Learning what a PASTA domain-containing protein wants from an antibody

The target is a PASTA domain-containing protein from Nakamurella, and its sequence is: MSRTVVTVPDVVGAGYADARRVAVAAGLLVVGVAPDGTPVPDDSAGLVVEQDPLPGEALRAGDTLQLRVGRPPGGDREPRDPDPLTHTGHGVPTDPPAERTDPDDDPDLVPA
The starting antibody has a heavy chain (HC) and a light chain (LC), each numbered sequentially from its own first residue: VH: QVQLQQSGPELVRPGASVKMSCKASGYDFTDFNMHWVKQRPGQALEWIGMIYPELGLVTLNQKFRGKATLNVDKSSNTAYMQLSSLTSEDSAVYYCARGDVNLDYWGQGTTLTVSS VL: DIQMTQSPASLSASVGETVTITCRASENINDFLTWYQQKQGKSPQLLVYNAKYLKEGVPSRFSGSGSGTQFSLKINSLQPEDFGGYFCQHIRRTPLTFGGGTKLEVK

Folding the sequences together gives this model.
């Protein structure tokens, strides 16, 4: 069974924790890096300043989205809310209930 | 402060099923994937799969489809893995580990012995 | 699935020696590779993030390198506490496959 296609969410400008939750909920894995490329902890308090792939591109469930995380928000500006980009003109799929573990499972092989 | 406490060792017969647990504390259980890893004697590691507890979203390694079933109980901050149709090849230590992709917090392991 | 080929499977060395362990990925994984250390009877512990960045507290005698498909973990001037198991894992996409492991033993 093929892994589900995922539209990459738009999370630049969001707080890293919120961006991570949106991406993970879409079925993606997340790697966070600082601007110099060093890894950041999963609970880092920074803002997403870049992402790879770009918003709207296609990945498959279980693929890794890299987020570049800048300094924490300061001053009078709050982080934006991430945009899941679940569609551009499509509704959210309602078919499988959450208790189903497809689609997913990319490992859809006959047991030995 | 993050802790993953796994259930105790299991000795079971071939053909049976076993369910092991991983109780999490020190963080928001629903926010992070919980991974399961098999380690047979000789220290080879196999990634079994992961579950995102907020949604119950499971991703399994295809090698373990039909063998492993992952679940969570959000009210008790506990992840579960059931292994079915056990054979001697299932004898191993099984770990739970937390992380999105970098597994920085691991449980102590549950030893499963399948013996006739 | 991405396959990880780790070598050597077993390595004997003396305290003070320098050793290198390698992992090869069956396709490009950029720098999406993690190294773990596992001492006898213990859970694995994360050692290196993203191919080359040491986890806080890891001694500088450890170094990771590589990108793409070829990766190495080097341990300079081995200490007694360095003996044990080492393994790589790619984090490019599921399944998050491990290398076969390296057992580093005192000679």
């Amino acid at each position: 069974m093929s892994r589900t296609v995922v539209t990459v969410p738009d999370v630049v400008g969001a707080g890293y924790a919120d961006a991570r939750r949106v991406a993970v909920a879409a079925g993606l894995l997340v790697v966070g890096v600082a601007p110099d490329g060093t890894p950041v902890p999963d609970d880092s308090a920074g803002l997403v300043v870049e992402q790879d792939p770009l918003p709207g591109e296609a990945l498959r469930a279980g693929d890794t989205l890299q987020l570049r995380v800048g300094r924490p928000p300061g001053g009078d500006r709050e982080p934006r809310d991430p945009d899941p980009l679940t569609h551009t003109g499509h509704g959210v799929p309602t078919d499988p209930p959450a208790e189903r573990t497809d689609p997913d499972d990319d490992p859809d092989l006959v047991p030995a | 402060q993050v802790q993953l406490q796994q259930s105790g060792p299991e000795l079971v017969r071939p053909g049976a099923s076993v369910k092991m647990s991983c109780k999490a504390s020190g963080y928001d259980f629903t926010d992070f994937n919980m991974h399961w890893v098999k380690q047979r004697p000789g220290q080879a590691l196999e990634w079994i799969g992961m579950i995102y507890p907020e949604l119950g979203l499971v991703t399994l390694n295809q090698k373990f489809r039909g063998k492993a079933t992952l679940n969570v109980d959000k009210s008790s901050n506990t992840a579960y893995m059931q292994l079915s149709s056990l054979t001697s090849e299932d004898s191993a230590v099984y770990y739970c580990a937390r992380g999105d992709v970098n597994l920085d917090y691991w449980g102590q392991g549950t030893t499963l012995t399948v013996s006739s | 699935d991405i396959q990880m080929t780790q070598s050597p499977a077993s390595l004997s060395a003396s305290v003070g020696e320098t050793v290198t362990i390698t992992c090869r990925a069956s396709e490009n994984i950029n720098d999406f590779l993690t190294w773990y250390q596992q001492k006898q009877g213990k859970s694995p512990q994360l050692l290196v993030y993203n191919a080359k960045y040491l986890k806080e507290g890891v001694p500088s005698r450890f170094s990771g390198s590589g990108s793409g498909t070829q990766f190495s973990l080097k341990i300079n001037s081995l200490q007694p506490e360095d003996f044990g198991g080492y393994f790589c894992q790619h984090i490019r996409r599921t399944p998050l496959t491990f290398g076969g492991g390296t057992k580093l033993e005192v000679k």
Every structure and every outcome below is a computer model's prediction, and no experiment has tested any of them.

Problem: Take the starting antibody as the baseline and make one substitution in the first LC loop, aspartate 31 to asparagine. The two side chains are nearly the same size, but the negative charge goes. What happens to binding?

Solution: Predicted affinity increases by a large margin, so this mutant becomes the new baseline. The contacts say little about why. Asp31 only grazes the target's Gln66, and Asn31 does the same. One inference is that the aspartate carried a negative charge with no positive partner on the target, and that a neutral amide sits more comfortably beside the polar Gln66.

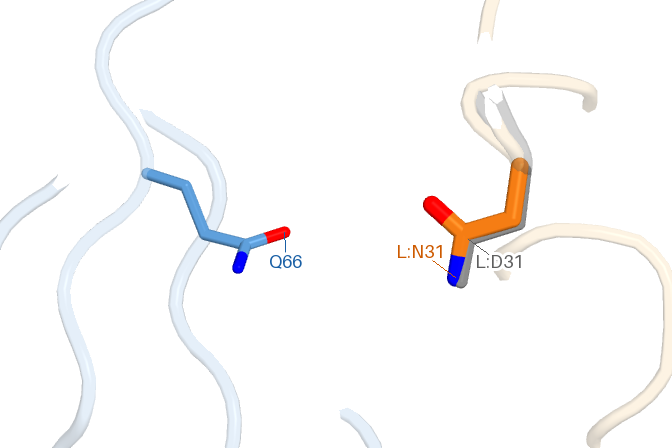
LC aspartate 31 to asparagine beside the target's Gln66, with the old side chain in gray, the new one in orange and the target in blue. Each close-up shows one of several predicted models, with close polar atoms joined by dashes; the text follows the consensus of the predictions, so the two can differ.

Problem: Now turn to the second HC loop and change leucine 55 to valine. Both are greasy, but valine is shorter. Does the lost length matter?

Solution: Predicted affinity stays about the same, and the baseline is unchanged. Leu55 rests against the target's Ala25, while Val55 makes no lasting contact with the target at all. Since losing that contact costs nothing visible, it probably contributes little to the predicted binding.

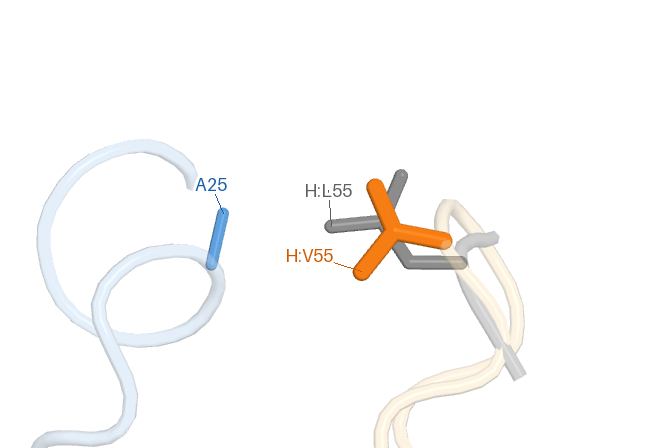
HC leucine 55 to valine, near the target's Ala25.

Problem: In the third LC loop, leucine 96 to arginine swaps a compact greasy side chain for a long, positively charged one. Can the interface take it?

Solution: The mutant is predicted to bind far worse, and the substitution is dropped. In the baseline, Leu96 lightly touches the target's Leu29. The model cannot place the arginine mutant reliably, so its new contacts cannot be read. A reasonable inference is that a charged group is poorly suited to a place beside a greasy leucine.

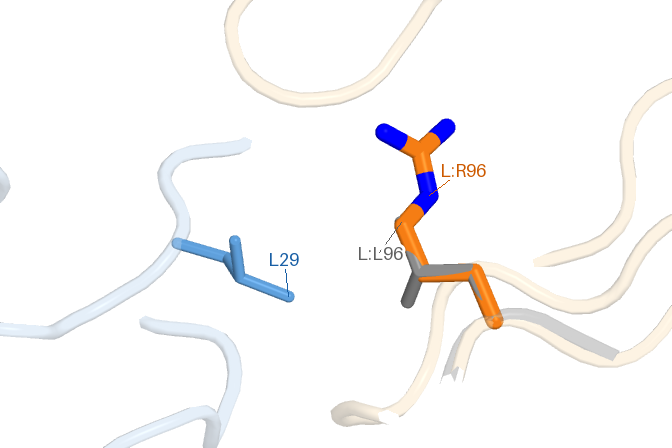
LC leucine 96 to arginine, laid onto the earlier design's pose, with the target's Leu29.

Problem: Two substitutions now arrive together in the LC: asparagine 30 to arginine in the first loop, and arginine 92 to lysine in the third. The first adds a positive charge; the second keeps one. What is the combined effect?

Solution: Predicted affinity increases, and the double mutant is the new baseline. Asn30 had no lasting contact with the target, whereas Arg30 forms a salt bridge with the target's Asp52. At position 92, the hydrogen bonds between the binder's backbone and the target's Thr64 are the same with lysine as with arginine. The new pairing of opposite charges is a likely contributor, but the two changes were made together, so their shares cannot be separated.

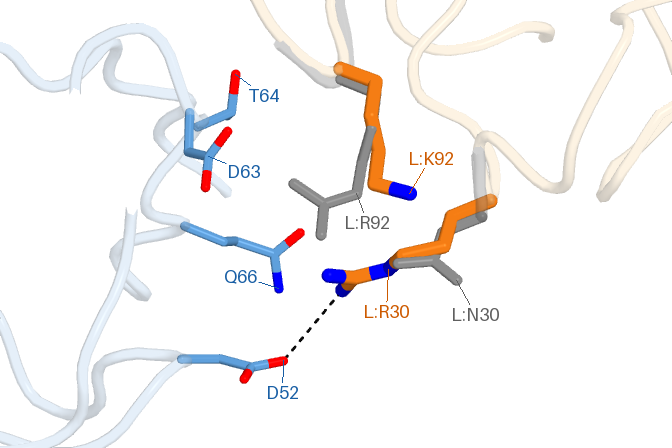
LC asparagine 30 to arginine and arginine 92 to lysine, with the target's Asp52, Asp63, Thr64 and Gln66.

Problem: In the second LC loop, tyrosine 53 to lysine trades a broad aromatic ring for a flexible, charged chain. How does the mutant fare?

Solution: It is predicted to bind far worse than the baseline, which stands. Tyr53 lies against the target's Gly37, Thr38 and Pro39; Lys53 keeps only Pro39. Nearby, LC Arg30 gains a hydrogen bond to the target's Gln66, and LC Tyr49 and Asn50 gain packing on Pro41 and Pro39. Against that, HC Phe32 loses its contact with Asp42, and LC Arg93 loses its contact with Asp63. The likely reason for the drop is that lysine has no flat ring to cover this patch.

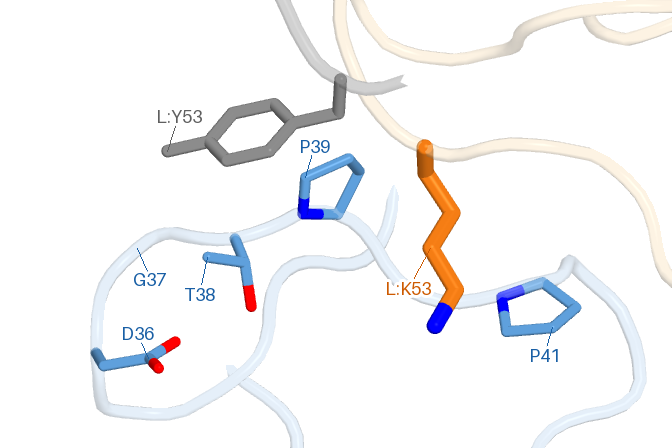
LC tyrosine 53 to lysine, with the target's Asp36, Gly37, Thr38, Pro39 and Pro41.

Problem: Return to LC position 96, this time with leucine 96 to lysine. Lysine is charged, like arginine, but its chain is slimmer. Is that enough of a difference?

Solution: No: predicted affinity decreases sharply, and leucine stays. This mutant can be read more clearly than the arginine one. Lys96 still packs against the target's Leu29, and HC Val101 even picks up a contact with Val31. Contact alone, then, does not rescue the mutant. The inference is that a positive charge is costly in such greasy surroundings, which fits both substitutions tried here.

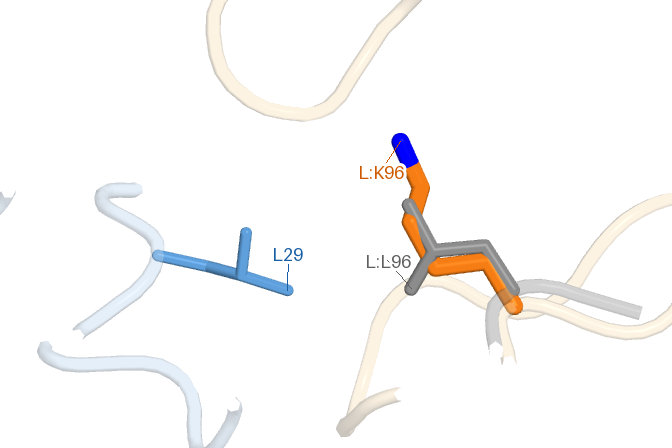
LC leucine 96 to lysine, against the target's Leu29.

Problem: Near the end of the third HC loop, aspartate 104 to serine removes a negative charge and leaves a small polar side chain. What follows?

Solution: The mutant is predicted to bind better, and it becomes the new baseline. Neither Asp104 nor Ser104 has a lasting contact with the target, and the one recorded change is a loss, as LC Phe32 no longer packs on the target's Val31. The contacts therefore do not explain the gain. Removing a negative charge may help indirectly, but that is only a guess.

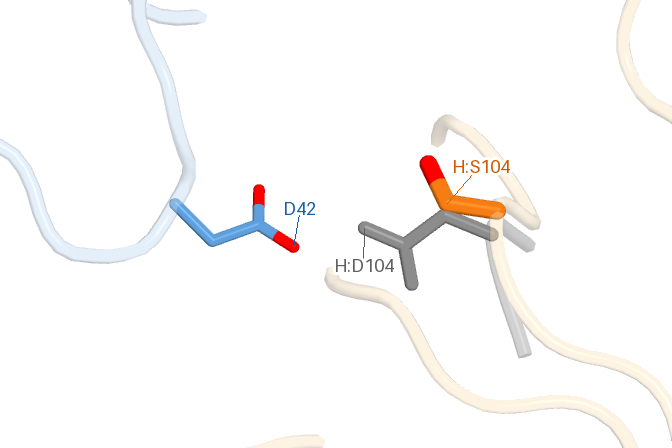
HC aspartate 104 to serine, with the target's Asp42.

Problem: In the second HC loop, glutamate 54 to aspartate keeps the negative charge but shortens the side chain by one carbon. Does the model notice?

Solution: Hardly; predicted affinity is about the same, and the baseline keeps its glutamate. Neither side chain reaches the target in a lasting way, so a small change in length has little to act on.

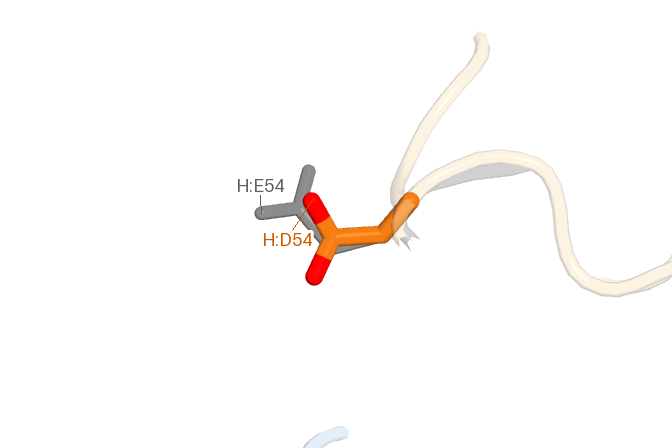
HC glutamate 54 to aspartate, with the old binder laid onto the new pose and no target residue close enough to draw.

Problem: Aspartate 28 to threonine, in the first HC loop, removes a charge altogether. Is this a bigger event than the previous change?

Solution: Apparently not. The mutant is predicted to bind about as well as the baseline, which is not replaced. Position 28 has no lasting contact with the target before or after, so the model seems indifferent to the charge here.

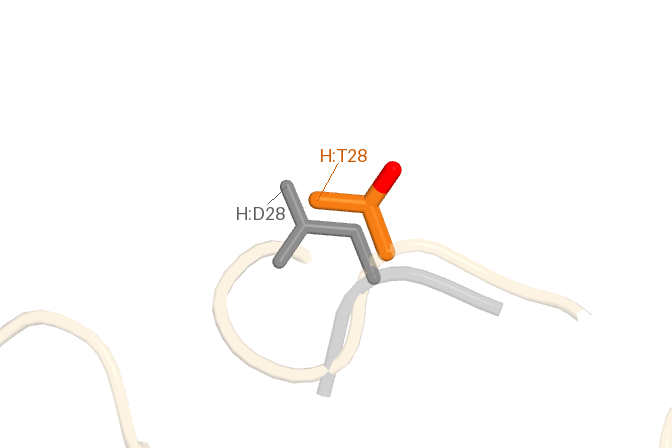
HC aspartate 28 to threonine, with no target residue close enough to draw.

Problem: Combine HC glutamate 54 to aspartate with a substitution in the third LC loop, threonine 94 to valine. The second change replaces a hydroxyl with a methyl group and barely alters the size. What does the pair do?

Solution: Predicted affinity does not move appreciably, and neither change is kept. HC position 54 is still without a target contact. Val94 retains everything Thr94 had: a hydrogen bond between its backbone and that of the target's Gly62, and packing on the same glycine. A bond made by the backbone need not depend on the side chain, which probably explains why valine is tolerated.

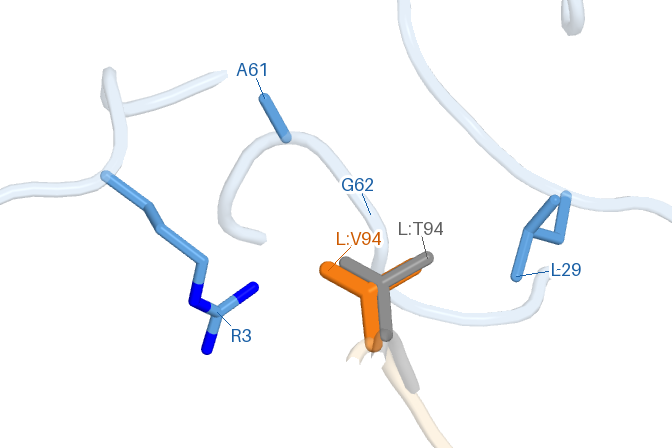
LC threonine 94 to valine from the double mutant, with the target's Arg3, Leu29, Ala61 and Gly62.

Problem: Next door, LC arginine 93 to serine removes a long, positively charged side chain. Does binding suffer?

Solution: The prediction is about the same as for the baseline, which remains in place. Arg93 packs on the target's Asp63 but also sits near Arg3, a residue of like charge. Ser93 still packs on Asp63 and no longer faces Arg3 with a charge. Perhaps the lost bulk and the relieved repulsion roughly cancel.

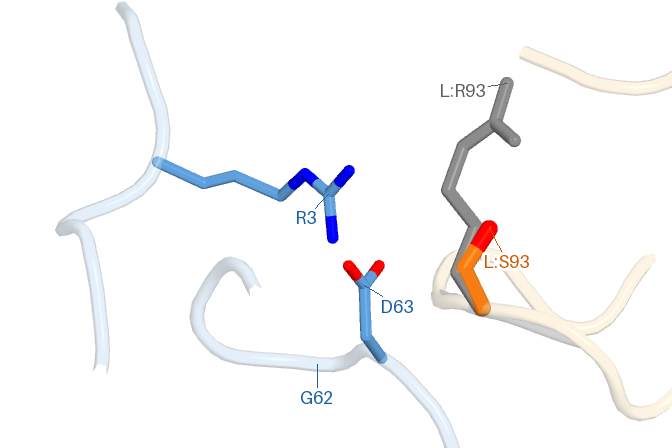
LC arginine 93 to serine, with the target's Arg3, Gly62 and Asp63.

Problem: In the third HC loop, aspartate 100 to tryptophan replaces a small negative side chain with the largest aromatic one. Does more surface mean more binding?

Solution: Not here: the mutant is predicted to bind worse, and aspartate stays. Asp100 packs on the target's Arg20 and forms a salt bridge with it. Trp100 touches Arg20, Val24 and Asp42, but the salt bridge is gone. Around it, HC Leu57 gains Val24 and LC Thr94 gains Leu29, while HC Asp31 loses its backbone hydrogen bond to Arg20, HC Phe32 its packing on Arg20, and LC Leu96 its packing on Leu29. The likely lesson is that a negative charge answers Arg20 better than added bulk does.

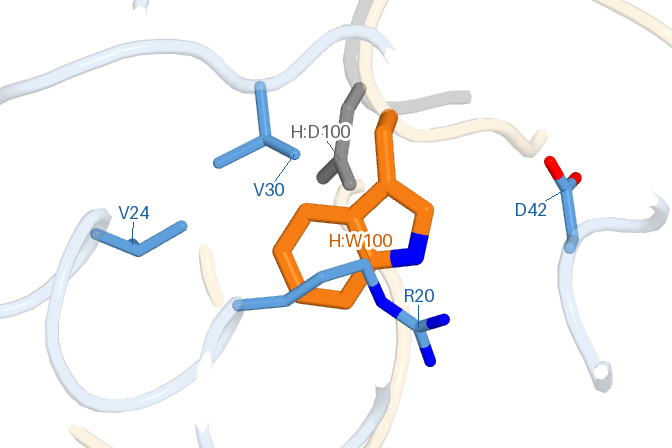
HC aspartate 100 to tryptophan, with the target's Arg20, Val24, Val30 and Asp42.

Problem: Test LC threonine 94 to valine by itself, without the HC change that accompanied it earlier. Does it behave differently alone?

Solution: It does not. Predicted affinity is again about the same, and the baseline holds. The backbone hydrogen bond and the packing on the target's Gly62 both persist, consistent with a site where the side chain's hydroxyl matters little.

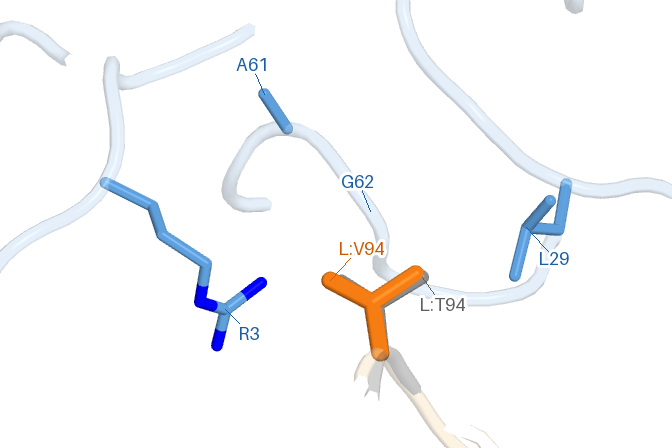
LC threonine 94 to valine alone, with the target's Arg3, Leu29, Ala61 and Gly62.

Problem: Pair two changes to serine: HC aspartate 31, in the first loop, and LC arginine 93, in the third. One removes a negative charge, the other a positive one. What is the net result?

Solution: There is little net change in predicted affinity, and the baseline survives. HC Asp31 has a backbone hydrogen bond to the target's Arg20 and a salt bridge with Arg21; Ser31 merely brushes Arg20. LC Ser93 keeps its packing on Asp63. Elsewhere in the HC, Phe32 gains Asp43, Glu54 gains Arg21 and Val101 gains Val31. These new contacts, especially the acidic Glu54 against the basic Arg21, may make up for what position 31 loses.

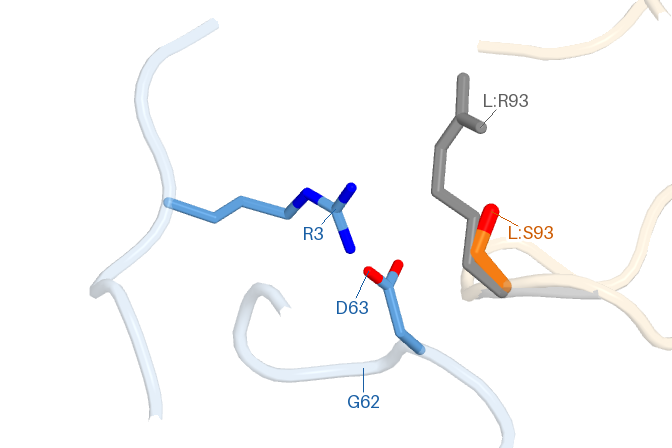
LC arginine 93 to serine from the double mutant, with the old binder laid onto the new pose and the target's Arg3, Gly62 and Asp63.

Problem: In the third HC loop, valine 101 to proline keeps a greasy side chain but stiffens the backbone. Is that an advantage?

Solution: Predicted affinity is about the same, so valine remains. Val101 packs on the target's Leu29; Pro101 packs on both Leu29 and Val31, and LC Phe32 also gains Val31. HC Asp100, however, loses its packing on Arg20. The gains and the loss may offset each other.

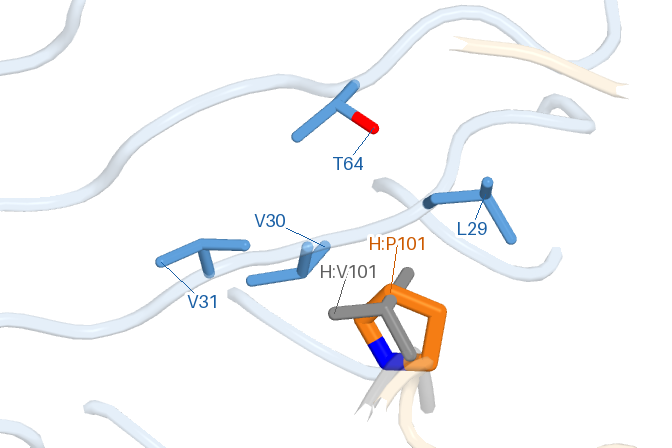
HC valine 101 to proline, with the target's Leu29, Val30, Val31 and Thr64.

Problem: Change HC tyrosine 52 to arginine in the second loop and, at the same time, LC arginine 30 back to asparagine. What does the model make of this pair?

Solution: The double mutant is predicted to bind worse, and neither change is carried forward. HC Tyr52 packs on the target's Val24 and Ala25, while Arg52 keeps only Val24. LC Asn30 no longer has the salt bridge with Asp52. LC Phe32 gains Val31 and Gln66, evidently not enough to compensate. Both losses fit the result, but the pair cannot show which one matters more.

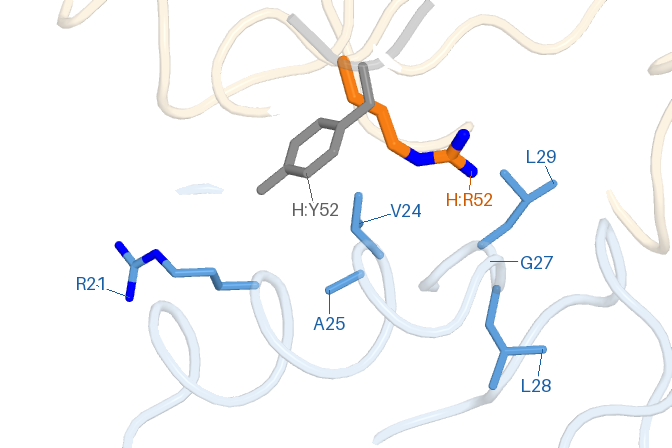
HC tyrosine 52 to arginine from the double mutant, with the target's Arg21, Val24, Ala25, Gly27, Leu28 and Leu29.

Problem: Two aromatic residues of the LC are replaced together: phenylalanine 32 to aspartate in the first loop and tyrosine 53 to asparagine in the second. How much does the interface depend on them?

Solution: Predicted affinity decreases greatly, and the baseline stays. Phe32 packs on the target's Thr64, but Asp32 has no lasting contact. Asn53 holds on to Pro39 and gives up Gly37 and Thr38. The whole binder also shifts its predicted position. Losing two aromatic rings at once is a plausible cause, though the blame cannot be divided between them.

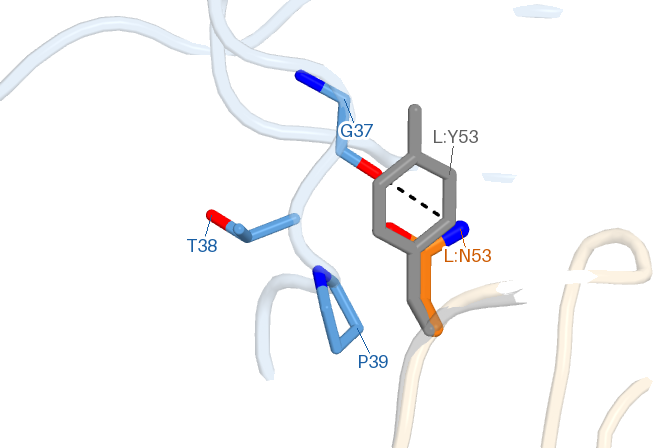
LC tyrosine 53 to asparagine from the double mutant, with the old binder laid onto the new pose and the target's Gly37, Thr38 and Pro39.

Problem: Finally for LC position 53, try tyrosine to serine, together with HC leucine 57 to isoleucine in the second loop. What is the outcome?

Solution: This mutant is predicted to bind worse than the baseline, which is kept. LC Ser53 packs only on the target's Pro39, without Gly37 and Thr38. HC Leu57 lightly touches Val24, Ala25 and Gly27, whereas Ile57 reaches only Ala25. HC Val101 gains Val31. The small serine probably covers too little of the patch, but the HC change may share the responsibility.

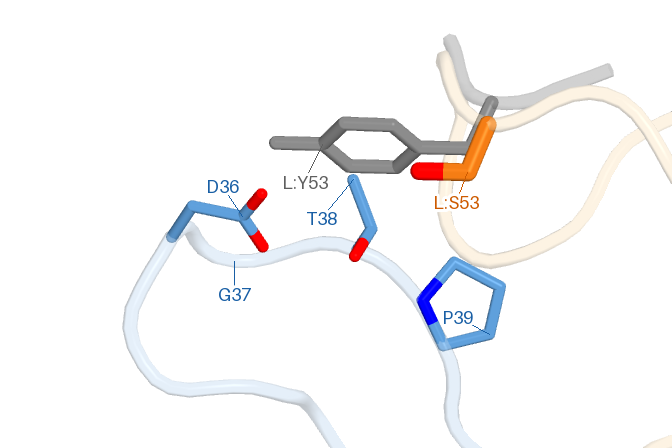
LC tyrosine 53 to serine from the double mutant, with the target's Asp36, Gly37, Thr38 and Pro39.

The best design overall is therefore the baseline set by the HC serine 104 mutant. It carries four substitutions, LC aspartate 31 to asparagine, LC asparagine 30 to arginine, LC arginine 92 to lysine and HC aspartate 104 to serine, and is predicted to bind far better than the starting antibody. Its sequence is: VH: QVQLQQSGPELVRPGASVKMSCKASGYDFTDFNMHWVKQRPGQALEWIGMIYPELGLVTLNQKFRGKATLNVDKSSNTAYMQLSSLTSEDSAVYYCARGDVNLSYWGQGTTLTVSS VL: DIQMTQSPASLSASVGETVTITCRASENIRNFLTWYQQKQGKSPQLLVYNAKYLKEGVPSRFSGSGSGTQFSLKINSLQPEDFGGYFCQHIKRTPLTFGGGTKLEVK

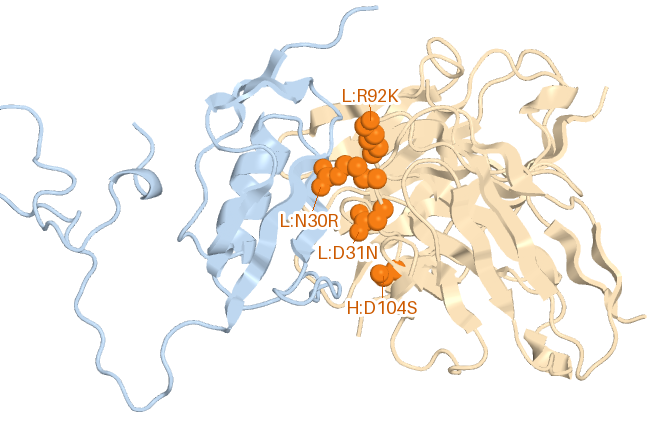
The whole final complex, with the target in pale blue, the binder in pale orange and the side chains that differ from the start shown as orange spheres.

What, then, does this target want from a binder? The predictions favor a greasy, uncharged side chain at LC position 96, against the target's Leu29: leucine serves, and both arginine and lysine fail badly. They favor tyrosine at LC 53, over Gly37, Thr38 and Pro39. Lysine alone is much worse there, and asparagine and serine also do worse, though each was tried with a second change. Phenylalanine at LC 32 and tyrosine at HC 52 look useful too, but they were tested only in pairs.

Charge should be matched to its surroundings. An acid at HC 100 suits Arg20, and tryptophan does not replace it. Arginine at LC 30 can pair with Asp52, a likely but not isolated benefit. At LC 31, neutral asparagine is strongly preferred to aspartate. Serine is preferred to aspartate at HC 104, for reasons the contacts do not reveal.

Other positions are forgiving. HC 28, 54, 55 and 101, and LC 93 and 94, accept the changes tried with little predicted effect, as does HC 31 when changed together with LC 93. At LC 92, lysine keeps the backbone hydrogen bonds to Thr64. The things to avoid are charge beside Leu29, the loss of the ring at LC 53, and bulk in place of the acid that faces Arg20.